Interviewer: The target is thymidylate kinase: MARGYFITFEGLDGSGKTTQLRLLAASLTAAGRNVVTLRQPGGTALGDRIRGILLDSRSEASLGPIAPATEMALMFADRAQAIAEIIEPALASGSIVLCDRYTDSSEAYQGGGRQLGSERILAMHAAACGNLQPDLTLLLLPSLEGSLRRARRRNQRHTRQQGTDENRFERESDEFYRRIYDKYEEIAAREPRRVHPIRDEAPIEEIHTHILEIVSTRLGAPTP

The starting design is a 63-residue minibinder: MRFFDFDDAWWDEDDLYDLFEEADGMPDDEAMRLFSRIFGLNSRFLRAFSAFMRYRYLRRRRR

Co-folded model of the target and the binder:
Amino acid sequence: MARGYFITFEGLDGSGKTTQLRLLAASLTAAGRNVVTLRQPGGTALGDRIRGILLDSRSEASLGPIAPATEMALMFADRAQAIAEIIEPALASGSIVLCDRYTDSSEAYQGGGRQLGSERILAMHAAACGNLQPDLTLLLLPSLEGSLRRARRRNQRHTRQQGTDENRFERESDEFYRRIYDKYEEIAAREPRRVHPIRDEAPIEEIHTHILEIVSTRLGAPTP
Amino acid sequence: MRFFDFDDAWWDEDDLYDLFEEADGMPDDEAMRLFSRIFGLNSRFLRAFSAFMRYRYLRRRRR
């Protein structure tokens, strides 16, 4: 049985990853492919508990601040479980796996944003994930200015909706997001065969058509 | 206020707002077709489209 194809979606919050992942999944399914989707952190029962710790704005109130190295370790614990339980079995059965965030997210957010550096992230990837790499990474990365504007708009929405409630990542500075953006650029430059940046600031359907063309070409390519 | 319950918390909230803003510019039938492709024809679709219609209502109150 031929091994499946592992595709990841990457980018800053609000870059359209979820919408595009779902549209791609629908198009591939309509074309007769077996498709498995997940997002990280989460996707397994254990992973959903870890996601709660990492993303719930009330975690710091109940648990205290989460150290950057702890954040990194929890992300990789979640990832290791998702590989064992979902990703590897799906790939072994010939399915296409669409994963919303993977190790590149940890390199960008923990390596860049939290300033832990790429070396530590890649060491964790080797140890916890066996260096399992996506065959293709779709990096939705429009302009930095657009990305910061989305982050500021998100903060305004949450302030109006929740009063004093806070998301752990929503209170971060522009500099945090700049470091993430820069790390994604570095990753794309480092691995140009795997990582395909999508810089379009276009309607949802136009971006979807572009993504579908990229994926269809890769699935039909004789190598890799 | 969340657009989905915890079982559907998979979605990035900013991606949902972007979807809603783009869909607001569409005729209702076009928006419904887009949502059905994204969410499927199931309870997720019904919750998502209901949330979109509420979003559209709230925007009209501001204008």
């Amino acid at each position: 049985m031929a091994r499946g194809y592992f595709i990841t979606f990457e980018g800053l919050d609000g870059s359209g990853k979820t919408t595009q992942l779902r549209l791609l999944a629908a198009s591939l399914t309509a074309a007769g492919r077996n498709v498995v989707t997940l997002r990280q952190p989460g996707g397994t029962a254990l992973g959903d508990r870890i996601r709660g710790i990492l993303l719930d704005s009330r975690s710091e109130a109940s648990l205290g601040p989460i150290a950057p190295a702890t954040e990194m370790a929890l992300m990789f614990a979640d990832r290791a479980q998702a590989i064992a339980e979902i990703i590897e079995p799906a790939l072994a059965s010939g399915s296409i796996v669409l994963c919303d965030r993977y190790t590149d997210s940890s390199e960008a957010y923990q390596g860049g944003g939290r300033q832990l550096g790429s070396e530590r992230i890649l060491a964790m990837h080797a140890a916890a994930c066996g260096n399992l790499q996506p065959d293709l990474t779709l990096l939705l990365l429009p302009s930095l200015e657009g990305s910061l504007r989305r982050a500021r708009r998100r903060n305004q929405r949450h302030t109006r909706q929740q009063g004093t409630d806070e998301n752990r990542f929503e209170r971060e500075s522009d500099e945090f997001y700049r470091r993430i953006y820069d790390k994604y650029e570095e990753i794309a430059a480092r691995e140009p065969r795997r990582v395909h940046p999508i810089r379009d600031e276009a309607p949802i359907e136009e971006i979807h058509t572009h993504i579908l063309e990229i994926v269809s070409t890769r699935l039909g390519a004789p190598t890799p | 206020m969340r657009f989905f319950d915890f079982d559907d918390a998979w979605w990035d909230e900013d991606d949902l707002y972007d979807l809603f803003e783009e869909a607001d510019g569409m005729p209702d039938d076009e928006a419904m077709r887009l949502f059905s492709r994204i969410f499927g024809l199931n309870s997720r679709f019904l919750r998502a489209f209901s949330a979109f219609m509420r979003y559209r209502y709230l925007r009209r109150r501001r204008r």

How does it sit?

Designer: A binder loop lays Trp10 and Trp11 against the target around Thr18 and Arg22. The binder's first helix runs past target Arg154, Arg157 and Ile204, and its second rests on target Leu23. All the structures and binding effects here are computed predictions, and none has been measured.

Interviewer: Binder Asp14 and Asp18 form salt bridges with target Arg154 and Arg150, respectively. What do Asp14→Tyr and Asp18→Asn do?

Designer: Predicted affinity barely moves, so the start remains the current lead. Tyr14 packs against target Asp13 and Arg154, and Asn18 hydrogen-bonds to the target's Gly14 backbone, perhaps offsetting the lost salt bridges.

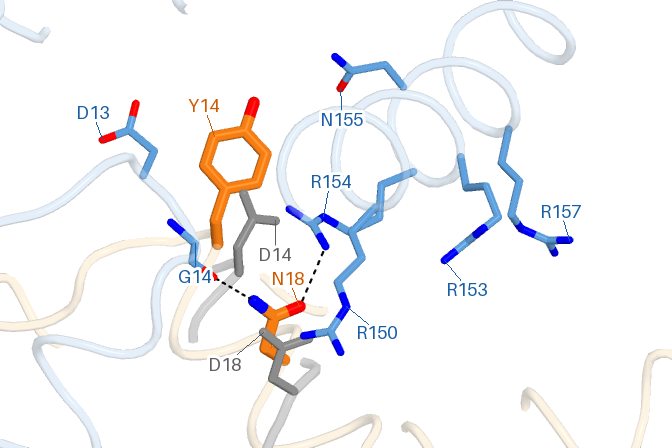
Asp14→Tyr and Asp18→Asn near target Asp13, Gly14, Arg150 and Arg154, with old side chains gray, new ones orange and target residues blue. These views use one predicted model apiece and draw its polar contacts as dashes; the text follows the consensus of the predictions, so the two can differ.

Interviewer: What about Asp12→Met with Leu34→Met? Asp12 hydrogen-bonds to the target's Gly14 backbone, near the like-charged target Asp13, while Leu34 grazes target Leu23 and Glu205.

Designer: That variant is predicted to bind far worse. It has no reliable placement on the target, so contacts cannot explain the drop.

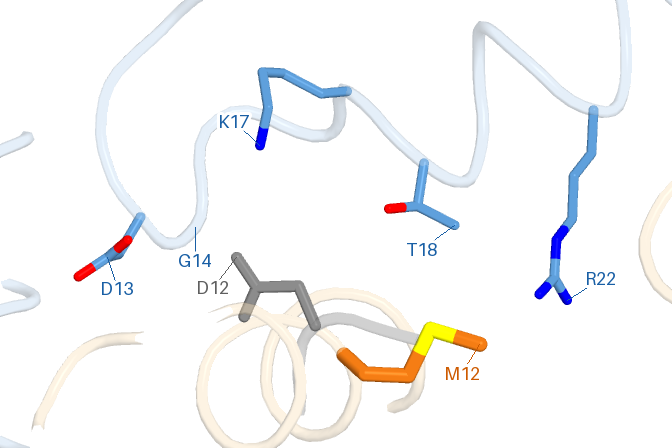
Asp12→Met beside target Asp13, Gly14 and Thr18.

Interviewer: Binder Ile38 packs against target Arg22 and Leu23, and binder Arg44 lies near that same arginine. How do Ile38→Tyr and Arg44→Ala fare?

Designer: Computed binding goes down sharply, again without a trustworthy structure. Tyrosine may be too bulky here, but the two effects cannot be separated.

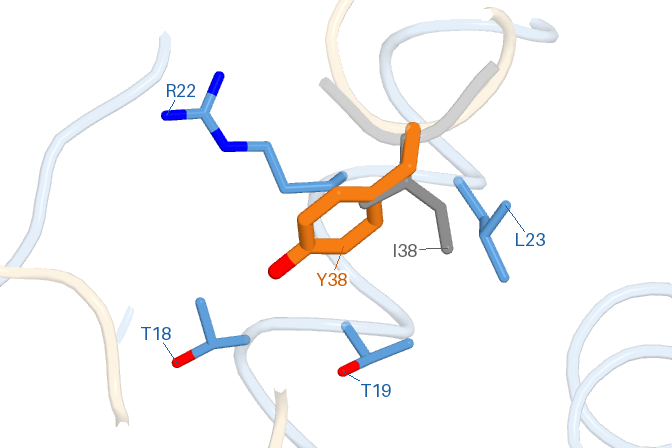
Ile38→Tyr beside target Arg22 and Leu23.

Interviewer: And Asp12→Ser with Asp15→Glu? Asp12 sits by target Asp13 and Gly14, and Asp15 hydrogen-bonds to the target backbone from Gly16 to Thr18.

Designer: Predicted affinity rises, making this the current lead. Ser12 has no lasting contact. Glu15 gives up the backbone bonds but hydrogen-bonds to target Thr18 and forms a salt bridge with target Arg39. Its longer reach may help, as may removing a negative charge near target Asp13.

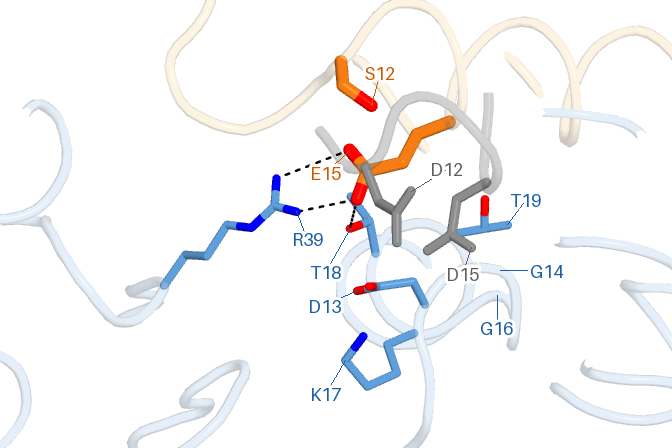
Asp12→Ser and Asp15→Glu near target Asp13, Thr18 and Arg39.

Interviewer: Binder Trp11 now touches target Thr18, and binder Glu22 packs against target Ile204 and hydrogen-bonds to its backbone. What follows from Trp11→Phe and Glu22→Met?

Designer: They are predicted to be tolerated, with no clear gain, so neither is kept. Phe11 touches target Thr18 and Arg22, while Met22 retains the packing without the hydrogen bond. The changes may be small or may cancel.

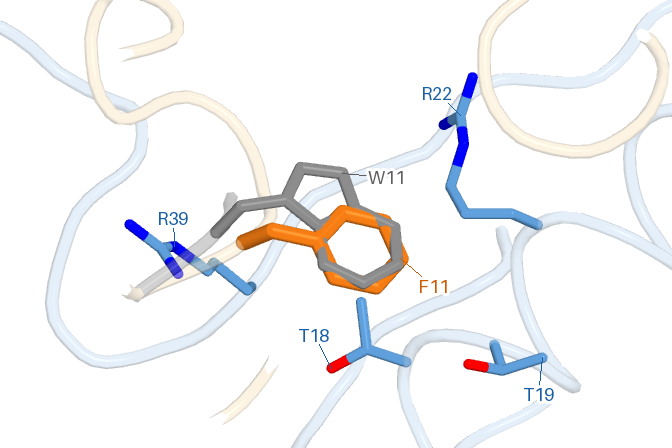
Trp11→Phe beside target Thr18 and Arg22.

Interviewer: What of Ala9→Pro with Trp10→Met? Ala9 brushes target Arg39 and Arg51. Trp10 covers target Leu21, Arg22, Thr37, Leu38, Arg39 and Asp100.

Designer: The predicted effect is negative, and the lead stands. Pro9 only skims target Arg39. Met10 keeps a backbone hydrogen bond to that residue but loses target Thr37 and Asp100. Reduced packing might matter in this loop, though proline also changes the backbone's freedom.

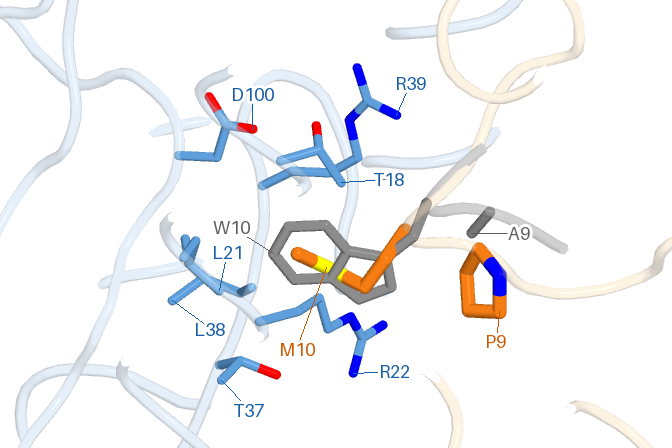
Ala9→Pro and Trp10→Met near target Leu21, Leu38 and Arg39.

Interviewer: Binder Tyr17 rests on target Arg157, and binder Arg37 touches target Leu23 and pairs with target Glu205. How about Tyr17→Ser and Arg37→Lys?

Designer: The variant is predicted to bind worse and is set aside. Ser17 hardly reaches the arginine, and Lys37 keeps the leucine contact but loses the salt bridge despite its charge. Either loss could contribute, as could salt bridges that vanish at binder Glu15 and Asp18.

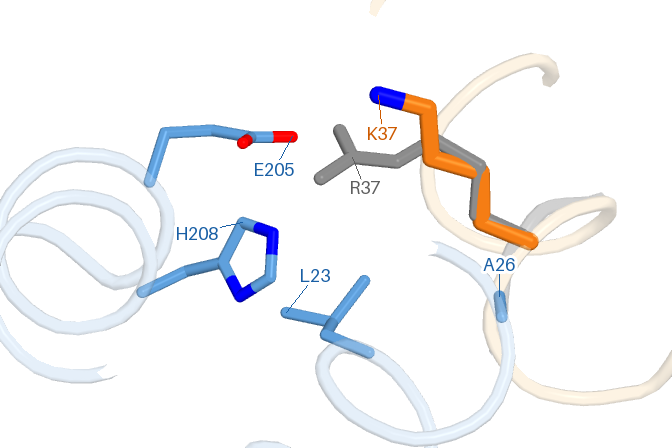
Arg37→Lys near target Leu23 and Glu205.

Interviewer: Take Asp18→Pro with Ile38→Leu. In the current lead, Asp18 pairs with target Arg154 and Arg157, and Ile38 lies on target Arg22 and Leu23.

Designer: Computed binding stays about level, and the lead is unchanged. Pro18 trades its salt bridges for packing on target Gly14, and Leu38 adds target Thr19 to the existing contacts. Those bridges appear dispensable, at least in this combination.

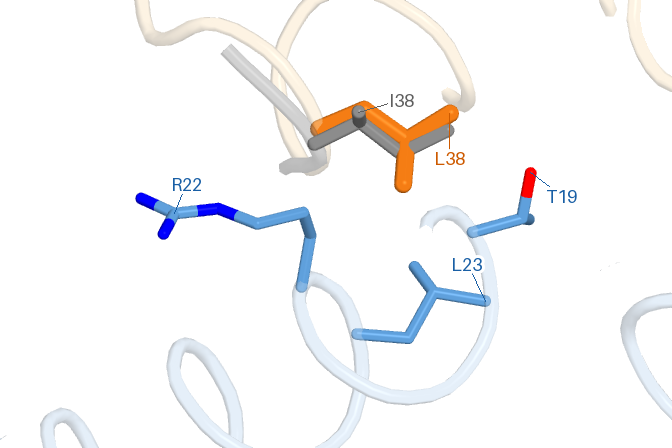
Ile38→Leu beside target Thr19, Arg22 and Leu23.

Interviewer: What happens when Trp10→Met joins Trp11→Phe? The tryptophans cover the target's patch around Leu21 and Leu38, and its Thr18, respectively.

Designer: Computed binding goes up, and this becomes the current lead. Met10 packs against target Leu21, Arg22, Leu38 and Arg39, and Phe11 against target Thr18 and Thr19. Binder Asp8 and the backbone of binder Ile38 also engage target Arg22. Neither substitution brought a gain with its earlier partner, so shrinking both together may let the loop settle better.

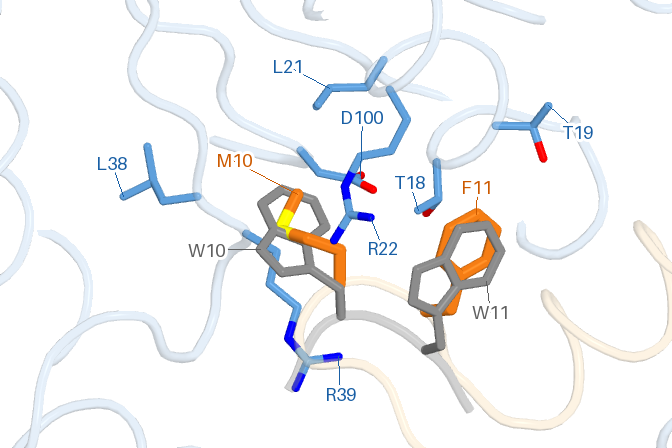
Trp10→Met and Trp11→Phe near target Thr18, Thr19, Leu21 and Leu38.

Interviewer: Binder Phe3 just brushes target Gln161, and binder Arg37 still pairs with target Glu205. What do Phe3→Ser and Arg37→Val give?

Designer: Predicted affinity falls steeply. Ser3 makes no persistent contact, and Val37 touches target Leu23 but cannot form a salt bridge. Both variants replacing Arg37 lose that bridge, which suggests it matters, though neither isolates it.

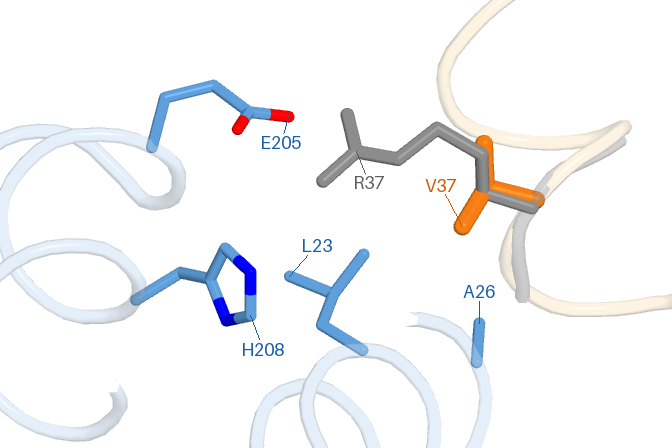
Arg37→Val near target Leu23 and Glu205.

Interviewer: And Met1→Thr with Ala9→Thr? Met1 has no regular target partner, and Ala9 lightly touches target Arg39.

Designer: This pair is predicted to be damaging and is dropped. Thr1 stays free, while Thr9 gains a backbone hydrogen bond to target Arg39. The contacts don't account for the decline.

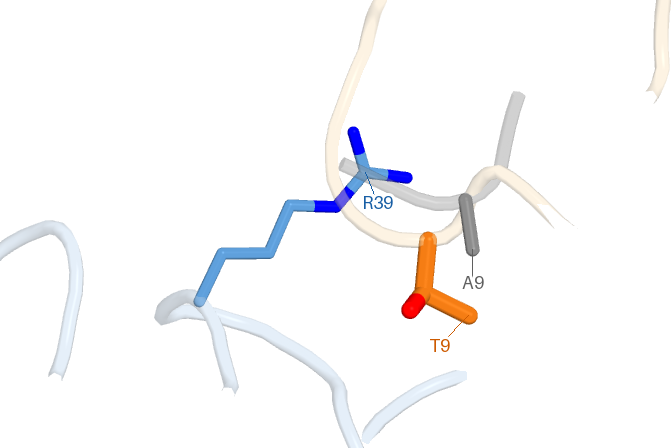
Ala9→Thr beside target Arg39.

Interviewer: How do Phe3→Ile and Phe39→Tyr fare? These phenylalanines only graze target Gln161 and Arg22, respectively.

Designer: The predicted effect is strongly negative. Neither new residue holds a target contact. Binder Met10 loses target Leu21 and Arg39, and binder Ile38 loses its hydrogen bond to target Arg22, so the harm may come indirectly from a shifted fit.

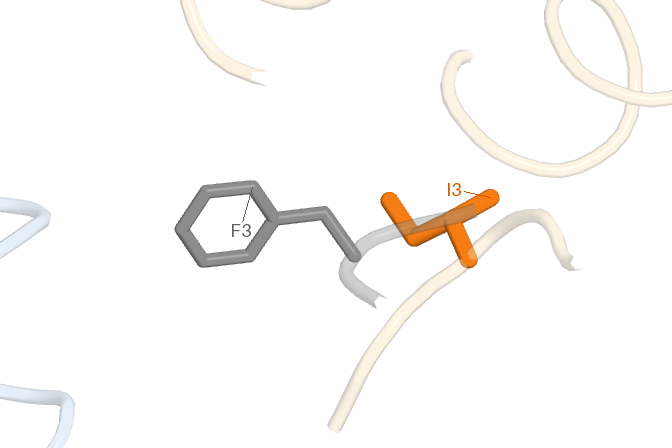
Phe3→Ile, with the old binder laid onto the new pose and no target residue close enough to draw.

Interviewer: What about Phe3→Leu with Phe11→Trp? Phe3 is at the edge by target Gln161, and Phe11 lies on target Thr18 and Thr19.

Designer: It is predicted to bind much worse. Leu3 makes no stable contact, and Trp11 swaps target Thr19 for Arg22. Hydrogen bonds from binder Glu22 and Ile38 disappear, possibly because the larger ring displaces the binder.

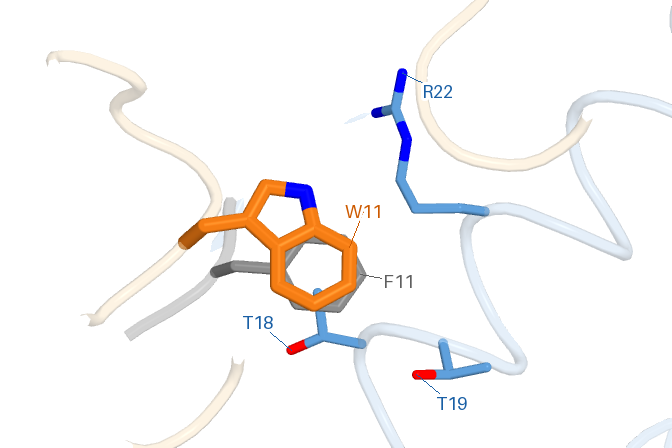
Phe11→Trp beside target Thr18, Thr19 and Arg22.

Interviewer: Suppose Phe3→Leu accompanies Ala9→Pro, where the old residues skim target Gln161 and Arg39, respectively.

Designer: That is predicted to be advantageous, and it becomes the current lead. Leu3 still only brushes target Gln161, while Pro9 makes a backbone hydrogen bond to target Arg39. Thr9 made that bond too, so it cannot be the whole explanation. Proline may stiffen the loop in a shape suited to Met10 and Phe11, having brought no gain alongside Trp11. Leucine may also contribute.

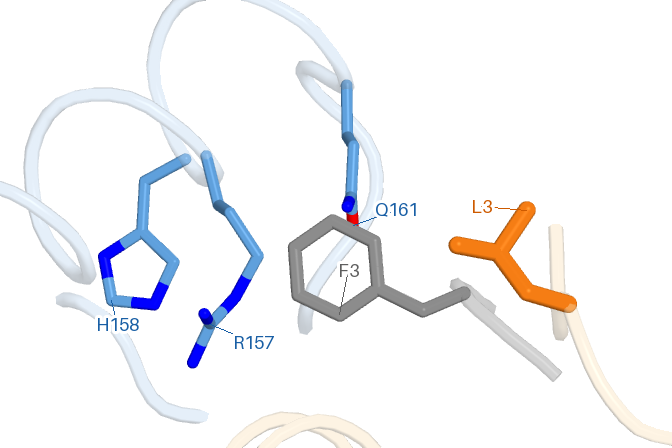
Phe3→Leu near target Arg157, His158 and Gln161.

Interviewer: Binder Met10 covers target Leu21, Arg22, Leu38 and Arg39, with binder Phe11 on target Thr18 and Thr19. What do Met10→Phe and Phe11→Trp do?

Designer: Computed binding goes down a long way. Phe10 adds target Thr18 and Thr37, but Trp11 loses target Thr19, and the bonds from binder Asp8 and Ile38 to target Arg22 vanish. Both variants restoring Trp11 fare badly, suggesting the revised loop suits a smaller ring.

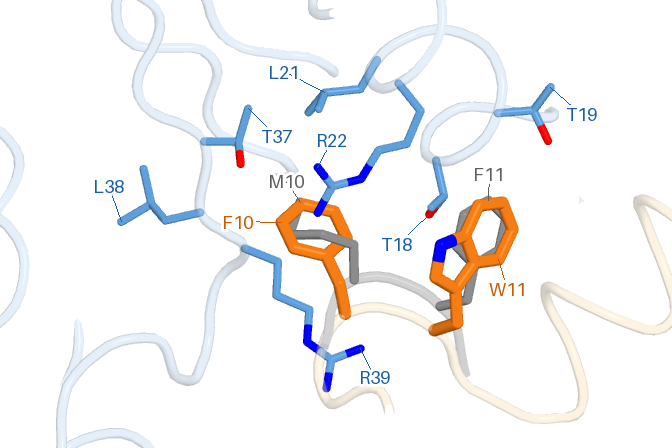
Met10→Phe and Phe11→Trp near target Thr18, Thr19, Arg22 and Thr37.

Interviewer: And Met1→Lys with Leu3→Ile? The old residues barely reach target Gly163 and Gln161, respectively.

Designer: Predicted affinity is essentially unchanged, so the lead stays. Lys1 has no consistent partner and Ile3 packs against target Gln161, changes that are probably too peripheral to matter much.

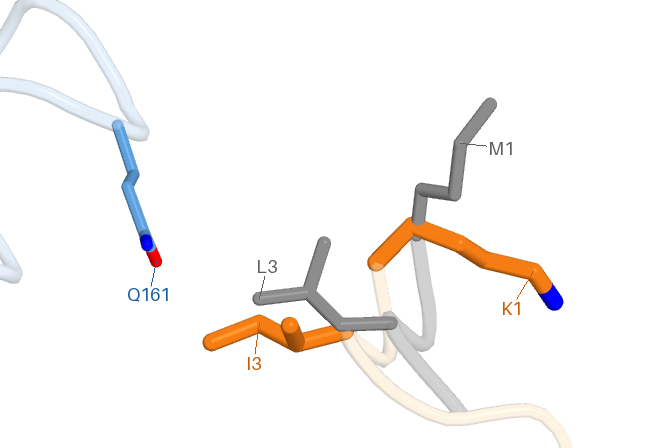
Met1→Lys and Leu3→Ile near target Gln161.

Interviewer: Which design comes out best overall?

Designer: The one carrying Phe3→Leu, Ala9→Pro, Trp10→Met, Trp11→Phe, Asp12→Ser and Asp15→Glu. It is predicted to bind far better than the start, with a confidently modelled interface.

Its sequence is: MRLFDFDDPMFSEDELYDLFEEADGMPDDEAMRLFSRIFGLNSRFLRAFSAFMRYRYLRRRRR

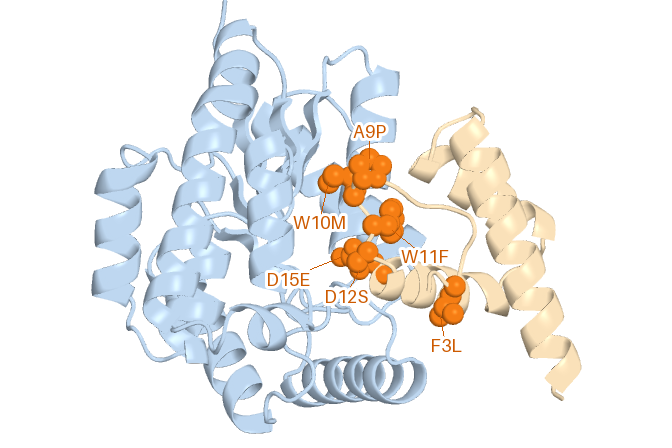
The final complex, with the target pale blue, the binder pale orange and side chains that differ from the start as orange spheres.

Interviewer: What does this target want from a binder?

Designer: The predictions favor a loop with moderately sized hydrophobic residues: Met10 on the target's Leu21 and Leu38 patch, Phe11 on its Thr18 and Thr19, and Pro9 preceding them. They favor small, neutral Ser12 together with Glu15, which hydrogen-bonds to target Thr18.

Binder Asp8, Asp14 and Glu21 supply acidic partners for target arginines, although some salt bridges proved replaceable. Binder Tyr17 rests on target Arg157, and binder Glu22 on target Ile204. The binder's second helix presents aliphatic side chains at 34 and 38 to target Leu23, with Arg37 reaching target Glu205.

The predictions argue against restoring tryptophan at binder position 11, replacing Arg37, or putting a bulky ring at 38. Each warning rests on paired substitutions, and the same substitution can fare differently with different neighbours.